Sequence changes in an antibody Fv designed against a MerR family regulator

The target is a MerR family transcriptional regulator from Actinomycetota.

Target sequence: MSRKDDARTFLISVAAELAGMHAQTLRTYDRLGLVSPQRTSGGGRRYSQHDVDLLREVQRLSQDEGVNLAGIKRIIELTNQVEALQARVAELSAEVEQLRKPSTALVLWQPGARRAR

Starting Fv, with heavy chain (HC) and light chain (LC) each numbered sequentially: VH: EVQLVQSGAEVKKPGASVKVSCKASGYTFTDYYMHWVRQAPGQGLEWIGYILPVFGETTYRRKFQGRVTMTADTSTSTVYMELSSLRSEDTAVYYCAREGGYLRGGQGFEYWGQGTLVTVSS VL: DVQVTQSPSSLSASVGDRVTITCRSSQSITEENDDLDLSWYLHKPGKAPQLLIYEISNRESGVPDRFSGSGSGTDFTLTISSLQPEDFATYYCQQFSYDHATFGQGTKVEIK

Folding the sequences together gives this model.
């Protein structure tokens, strides 16, 4: 069982309640491309926890900081880029850590100094 | 307070064009969808389409596609609707209406202009 | 296109009566198709339409408690629990889906 396959999604009514918004606001954000949830084959919206977190951030930027729509859209785009880069850094860091582990196969593949120990 | 003030009544001949304006005040003009709705004499309300002023994004009801153009002037906070190739059945009161629900919550067309009568007669 | 059909087309009622107007959508509102929204408007001659109910059952700010909306699936209802003299108007339901709005044909409410 994959933890990614178990990721919970929410109906629009639940996501709206969790974000403190009306469902129509969520539909508008999807229409604008600010926060676009997954769709079922029947066309219904399904929001992830990440989507709900983005909805809360849009609310905060608008209400608390007075950022206009164009600014909010740009901030969300940049936030998504940062998250993707952070995920890639984590993947590469784990790969580097695995390659630094001593192994008999690695030592044999690099004959000489590693074999001479 | 939110206000939508439309241009005055128009009389046009068949085949002409009309451009109705809707000047908005009391809110962040660029950040709300503006809809146009009409009512012909003795008929119900008929939706025409919308514009989002910040990006100029428009959507039109299929029957008006190719005859209607909506534009926004952010420097004057004004939306325009132009309807071309007018016919007698285009005689109606035309309303602008602001969609609610953006950023603050709320739904539907919360605020309406006073209406603009367009009469198409030969 | 999603269509909405109102009934009745008109009705006569007395002040104090309970009035019910129905609206039927050509598409069902379900968990599998949540792109449909339904609102109710009041329209008097010479005035702009007025939003009463949005998202099926939510009253717009300033709308009296006697107005309520309900419904699910394809069938939706506006109820006026005790009709007042100022409630004579034409009432419209409106759906909004797939970035398109459609109004019902209207229900005219007249005093006996």
């Amino acid at each position: 069982m994959s933890r990614k396959d178990d990721a919970r999604t929410f109906l629009i009514s639940v996501a709206a309640e969790l974000a403190g918004m009306h469902a129509q606001t969520l539909r508008t954000y999807d229409r604008l491309g600010l926060v676009s949830p997954q769709r079922t084959s029947g066309g219904g919206r399904r929001y992830s926890q990440h989507d709900v977190d983005l909805l809360r951030e849009v609310q905060r930027l608008s209400q608390d900081e007075g950022v206009n729509l164009a600014g909010i859209k740009r901030i969300i785009e940049l936030t998504n880029q940062v998250e993707a880069l952070q995920a890639r850094v984590a993947e590469l860091s784990a790969e580097v850590e695995q390659l630094r582990k001593p192994s008999t196969a690695l030592v044999l593949w690099q004959p000489g100094a590693r074999r001479a120990r | 307070e939110v206000q939508l003030v439309q241009s005055g009544a128009e009389v046009k001949k068949p085949g002409a064009s009309v451009k109705v304006s809707c000047k908005a005040s009391g809110y962040t003009f660029t950040d709300y969808y503006m809809h146009w709705v009409r009512q012909a004499p003795g008929q119900g309300l008929e939706w025409i389409g919308y514009i989002l002023p910040v990006f100029g994004e428009t959507t039109y009801r299929r029957k008006f596609q190719g005859r209607v153009t909506m534009t926004a002037d952010t420097s004057t906070s004004t939306v325009y609707m132009e309807l071309s190739s007018l016919r007698s059945e285009d005689t109606a009161v035309y309303y602008c209406a602001r969609e609610g629900g953006y950023l603050r919550g709320g739904q539907g067309f919360e605020y309406w202009g006073q209406g603009t009568l367009v009469t198409v007669s030969s | 296109d999603v269509q909405v059909t109102q009934s009745p087309s008109s009705l006569s009622a007395s002040v104090g009566d309970r009035v019910t107007i129905t609206c039927r959508s050509s598409q069902s509102i379900t968990e599998e198709n949540d792109d449909l929204d339904l609102s109710w408007y009041l329209h008097k001659p010479g005035k702009a339409p007025q939003l009463l109910i949005y998202e099926i059952s939510n009253r717009e700010s300033g709308v009296p408690d006697r107005f309520s909306g309900s419904g699910s699936g394809t069938d939706f209802t506006l109820t006026i629990s005790s009709l007042q003299p100022e409630d004579f108007a034409t009432y419209y339901c409106q759906q909004f889906s797939y970035d398109h709005a459609t109004f019902g044909q209207g229900t005219k409410v007249e005093i006996k």

All structures and outcomes here are computed predictions, and nothing has been measured in the laboratory.

The first step makes the changes HC Y32L/Q107G, after which predicted binding improves greatly. HC Gln107, in CDR-H3, rests against target Gln24, whereas Gly107 has no lasting contact. Position 32, in CDR-H1, has none as either tyrosine or leucine. Contacts with target Leu11, Leu32 and Leu69 also disappear, so the contacts do not explain the gain. An effect on loop shape is possible, but neither change can be credited alone. Both are carried forward in the working design.

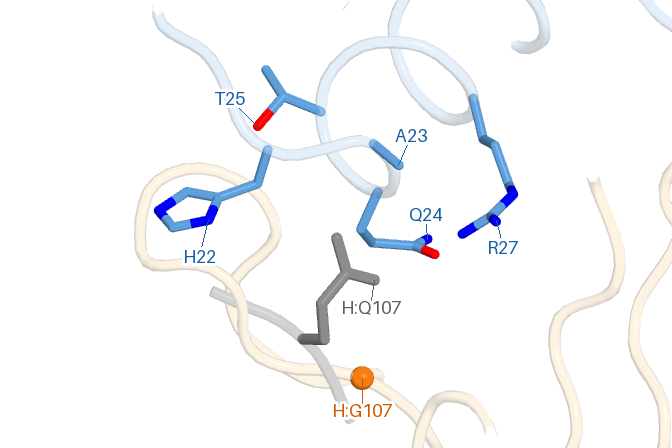
HC Q107G near target His22, Gln24, Thr25 and Arg27, with the old side chain gray, the new one orange and target residues blue. Each close-up shows one of several predicted models, with close polar atoms joined by dashes; only those that persist from model to model count as bonds in the text.

By the model's reckoning, the next variant, HC E57S with LC N33G, is a far weaker binder than the working design. Beforehand, HC Glu57 in CDR-H2 grazes target Lys73, and LC Asn33 in CDR-L1 lies against Gly44 in a target loop. The variant cannot be placed reliably on the target. Lost charge or a looser CDR-L1 could be responsible, but this step does not separate them.

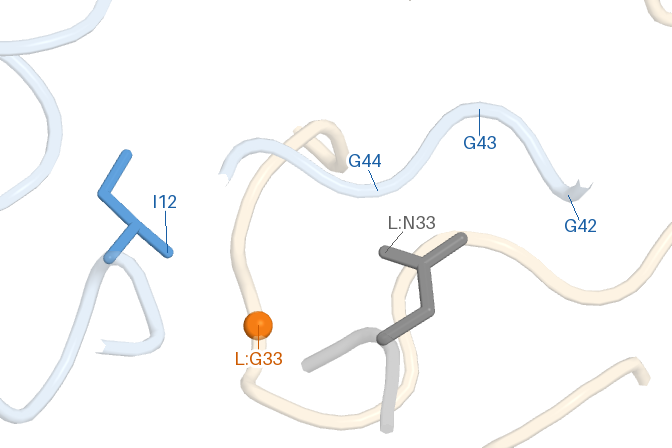
LC N33G, laid onto the earlier design's pose, near target Ile12, Gly42, Gly43 and Gly44.

LC D34L is compared with the working design, and its predicted binding is much worse. At this stage LC Asp34, in CDR-L1, contacts target Leu11 and hydrogen-bonds to target Ser13. With leucine, no dependable complex emerges. Leucine cannot form side-chain hydrogen bonds, which suggests that this site needs a polar or acidic group.

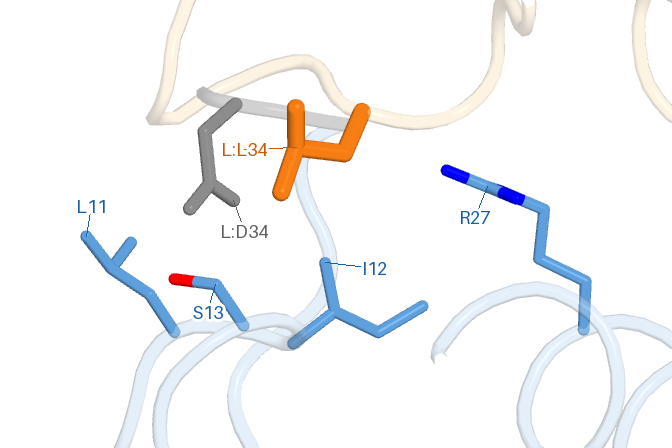
LC D34L beside target Leu11, Ile12, Ser13 and Arg27.

HC D31Y is a large loss for predicted binding. HC Asp31, in CDR-H1, only brushes target Leu69, and the tyrosine variant has no well-defined placement. So light a contact does not account for the loss, although the ring may be too bulky or the charge may matter.

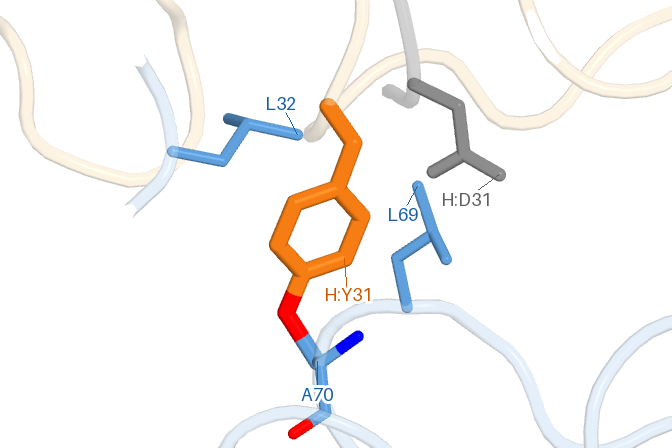
HC D31Y with target Leu32, Leu69 and Ala70.

Modelled binding improves after HC G101D. Neither glycine nor aspartate at this CDR-H3 position keeps contact with the target. Elsewhere, LC Glu32 gains a hydrogen bond to target Thr40, packing against Gly42 and a backbone-to-backbone hydrogen bond with Gly44, while LC Asp99 leaves target Arg31. The benefit is probably indirect, perhaps because replacing a flexible glycine restrains CDR-H3 and adjusts how the Fv sits. The change joins the working design.

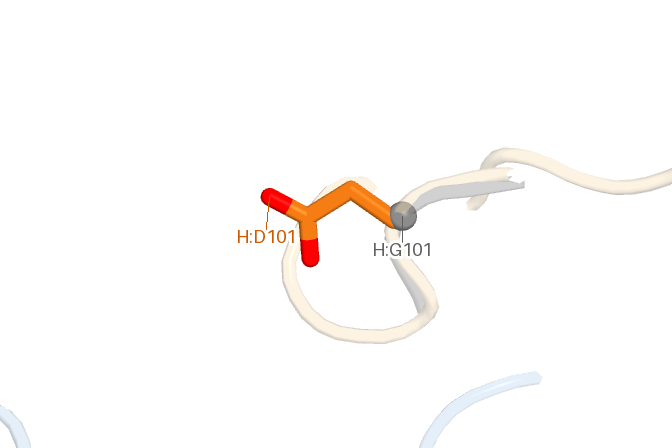
HC G101D, with no target residue close enough to be drawn.

The model rates HC Y33I as about as good a binder as the working design, and the change is not kept. Isoleucine at this CDR-H1 position lies against target Arg31, as tyrosine does, but the Fv shifts. CDR-H2 gains hydrophobic contacts with target Leu32 and Leu69. In exchange, HC Asp31 leaves target Leu69, HC Glu99 loses its salt bridge to target Arg31, and LC Glu32 loses its bond to target Thr40. These effects may cancel.

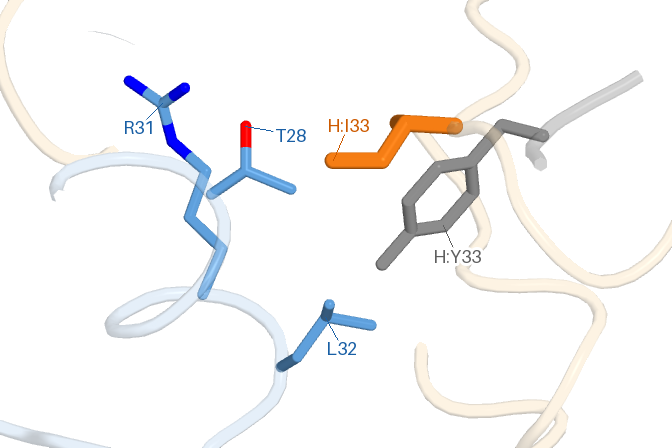
HC Y33I beside target Thr28, Arg31 and Leu32.

HC R104L with LC E31L is assessed next, and its predicted binding is equivalent. HC position 104, in CDR-H3, skims target His22 with either side chain. In CDR-L1, LC Leu31 gives up the glutamate's faint contacts with target Leu11 and Gly44. LC Asp35 also comes near the like-charged target Asp30, and LC Glu32 leaves target Gly42. Both changed positions appear peripheral, and neither change is retained.

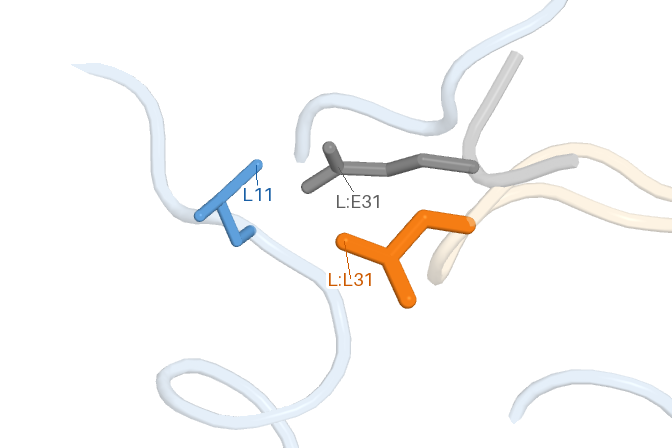
LC E31L near target Leu11.

HC L52V is predicted to be a large loss for binding. In CDR-H2, HC Leu52 scarcely reaches target Leu32, yet the shorter valine packs against it, as do HC Tyr33 and Phe55. HC Glu57 gains a salt bridge to target Lys73. However, LC Glu32 releases target Thr40 and Gly42, and LC Tyr98 leaves target Arg31. The smaller side chain may draw the HC closer at the expense of more valuable LC contacts.

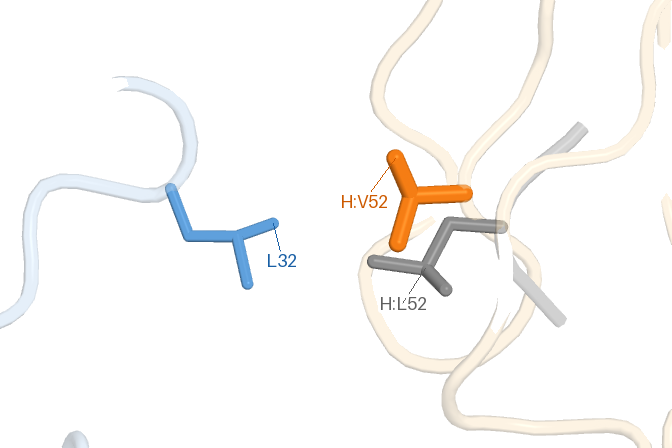
HC L52V beside target Leu32.

After LC N33S/D35N, both in CDR-L1, computed binding remains comparable. LC Asp35 forms salt bridges with target Arg39 and Arg45, whereas the neutral asparagine only hydrogen-bonds to Arg39. LC Asn33 lightly touches target Gly42, and serine extends that touch to Gly43 and Gly44. LC Asp34 gains contact with target Ile12. The charge at position 35 thus seems dispensable, at least in this pairing. The working design is unchanged.

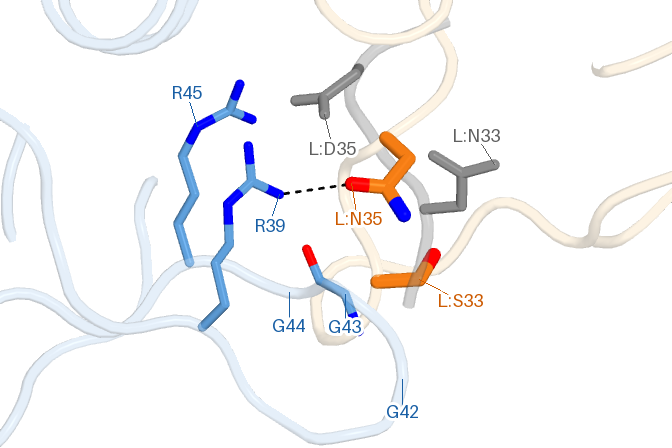
LC N33S/D35N with target Arg39, Gly42, Gly43, Gly44 and Arg45.

The HC Y33F variant is expected to bind about as well as the working design, and is set aside. Tyrosine contacts target Arg31, while phenylalanine also reaches Thr28 and Leu32 on the same helix. Among other adjustments, LC Tyr98 gains a backbone hydrogen bond to target Arg31 and LC Glu32 leaves target Gly42. The hydroxyl appears unnecessary, and the broader packing brings no net benefit.

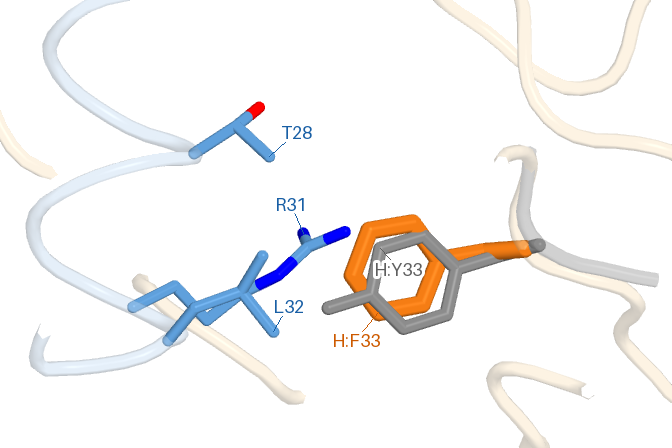
HC Y33F against target Thr28, Arg31 and Leu32.

When HC E57V is weighed against the working design, its predicted binding is worse. HC Glu57 here has only marginal contact with target Leu32, and valine has no persistent contact. As with HC L52V, LC Glu32 loses both target Thr40 and Gly42. The glutamate may help orient the Fv, an idea compatible with the earlier step containing HC E57S.

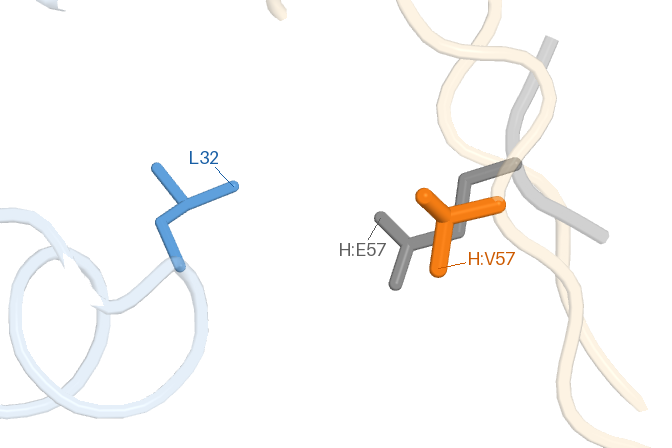
HC E57V near target Leu32.

HC R104L on its own is binding-neutral in the prediction and is not adopted. Leucine, like arginine, just reaches target His22. HC Phe55 gains contact with target Leu32 and LC Tyr98 gains a backbone hydrogen bond to target Arg31, while LC Asp34 loses one to target Arg27. Read with the earlier pair, this suggests that LC E31L also has little effect.

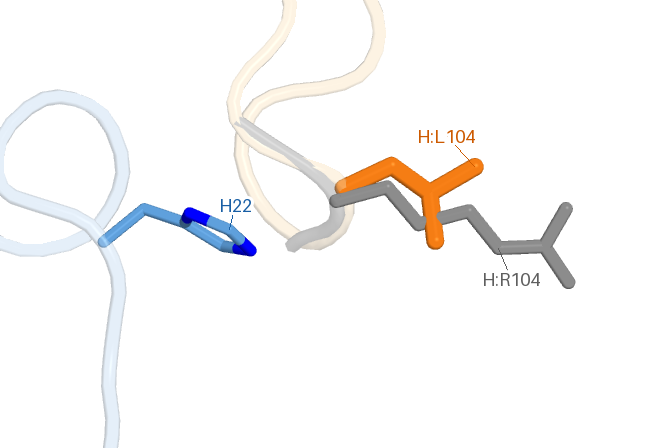
HC R104L near target His22.

Predicted binding stays comparable after LC E55Y. This CDR-L2 change trades a salt bridge with target Arg27 for packing against target Gln24, and HC Leu52 settles onto target Leu32. The new packing may compensate for the lost charge pair. The working design keeps glutamate.

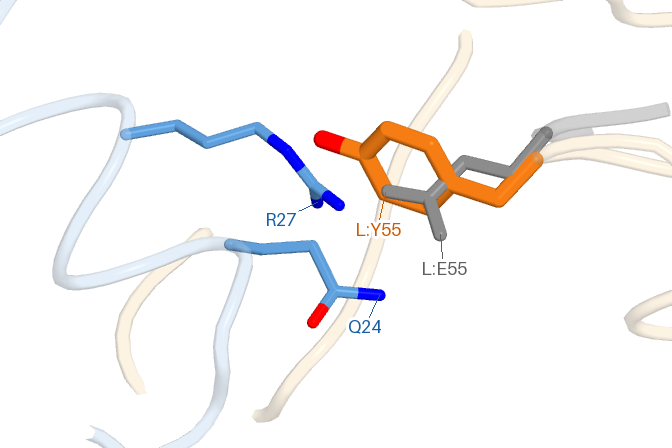
LC E55Y with target Gln24 and Arg27.

By the model's estimate, HC Y33F with LC F96I binds about as well as the working design. HC Phe33 again covers target Thr28, Arg31 and Leu32. LC Phe96, in CDR-L3, lies against target Arg31, and isoleucine loses that contact. Since HC Y33F alone is also neutral, the LC ring seems to contribute little in this background. Neither change is carried forward.

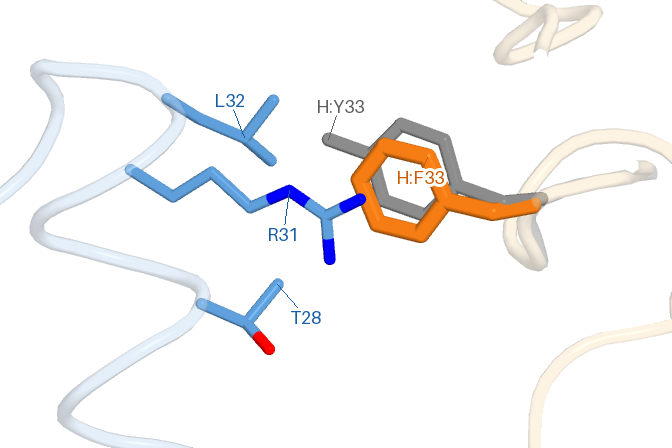
HC Y33F in the paired variant, with target Thr28, Arg31 and Leu32.

HC Y102K is set against the working design, and its computed binding is far worse. HC Tyr102, in CDR-H3, spreads across target Gln24, Thr25, Thr28 and Tyr29. Lysine keeps the contacts with Gln24 and Thr25, including a backbone hydrogen bond, but loses Thr28 and Tyr29. New contacts elsewhere, including HC Leu103 on target Tyr29, do not make up the difference. A slender, charged side chain is probably a poor substitute for a broad ring on this helical face.

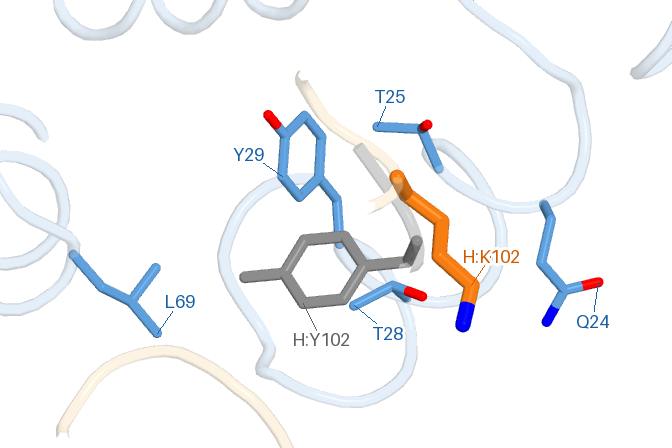
HC Y102K with target Gln24, Thr25, Thr28, Tyr29 and Leu69.

The best design overall carries HC Y32L/G101D/Q107G. It is predicted to bind far better than the starting Fv, with moderate confidence in the modelled interface.

Final sequence: VH: EVQLVQSGAEVKKPGASVKVSCKASGYTFTDLYMHWVRQAPGQGLEWIGYILPVFGETTYRRKFQGRVTMTADTSTSTVYMELSSLRSEDTAVYYCAREGDYLRGGGGFEYWGQGTLVTVSS VL: DVQVTQSPSSLSASVGDRVTITCRSSQSITEENDDLDLSWYLHKPGKAPQLLIYEISNRESGVPDRFSGSGSGTDFTLTISSLQPEDFATYYCQQFSYDHATFGQGTKVEIK

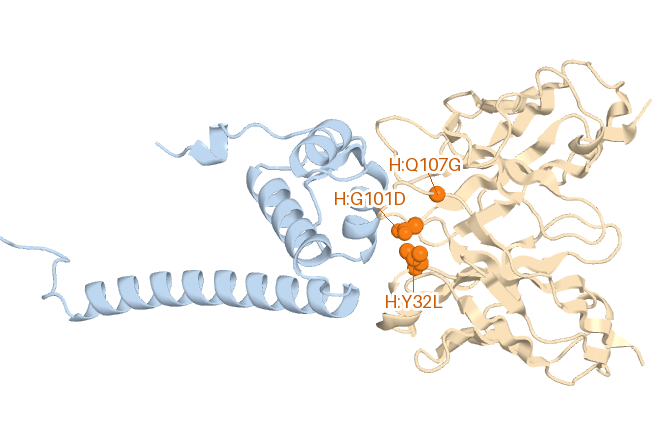
The final complex, with the target pale blue, the binder pale orange and the side chains that differ from the start as orange spheres.

The predictions favor a binder that covers the target's helical face from Gln24 to Leu32 while holding the strands and loop from Arg39 to Arg45. On the helix, they favor an aromatic ring at HC 102. Target Arg31 pairs with HC Glu99 and is surrounded by HC Tyr33, LC Phe96 and LC Tyr98, with other hydrophobic residues tolerated at HC 33 and, alongside HC Y33F, at LC 96. HC Asp31 and Phe55 cover the region around target Leu69. Along the arginine-flanked loop, the predictions favor an acidic, hydrogen-bonding CDR-L1, with LC Glu32 on target Thr40, Gly42 and Gly44 and LC Asp34 paired with target Arg45. The salt bridges of LC Asp35 and Glu55 appear replaceable.

The predictions also favor HC Asp101 and the pair HC Leu32 and Gly107, although none holds the target directly. They disfavor lysine at HC 102, tyrosine at HC 31, leucine at LC 34, valine at HC 52 or 57, and HC E57S combined with LC N33G. Extra packing on target Leu32 brings no predicted gain in these variants, and is best not pursued at the cost of the LC's hold on the target loop.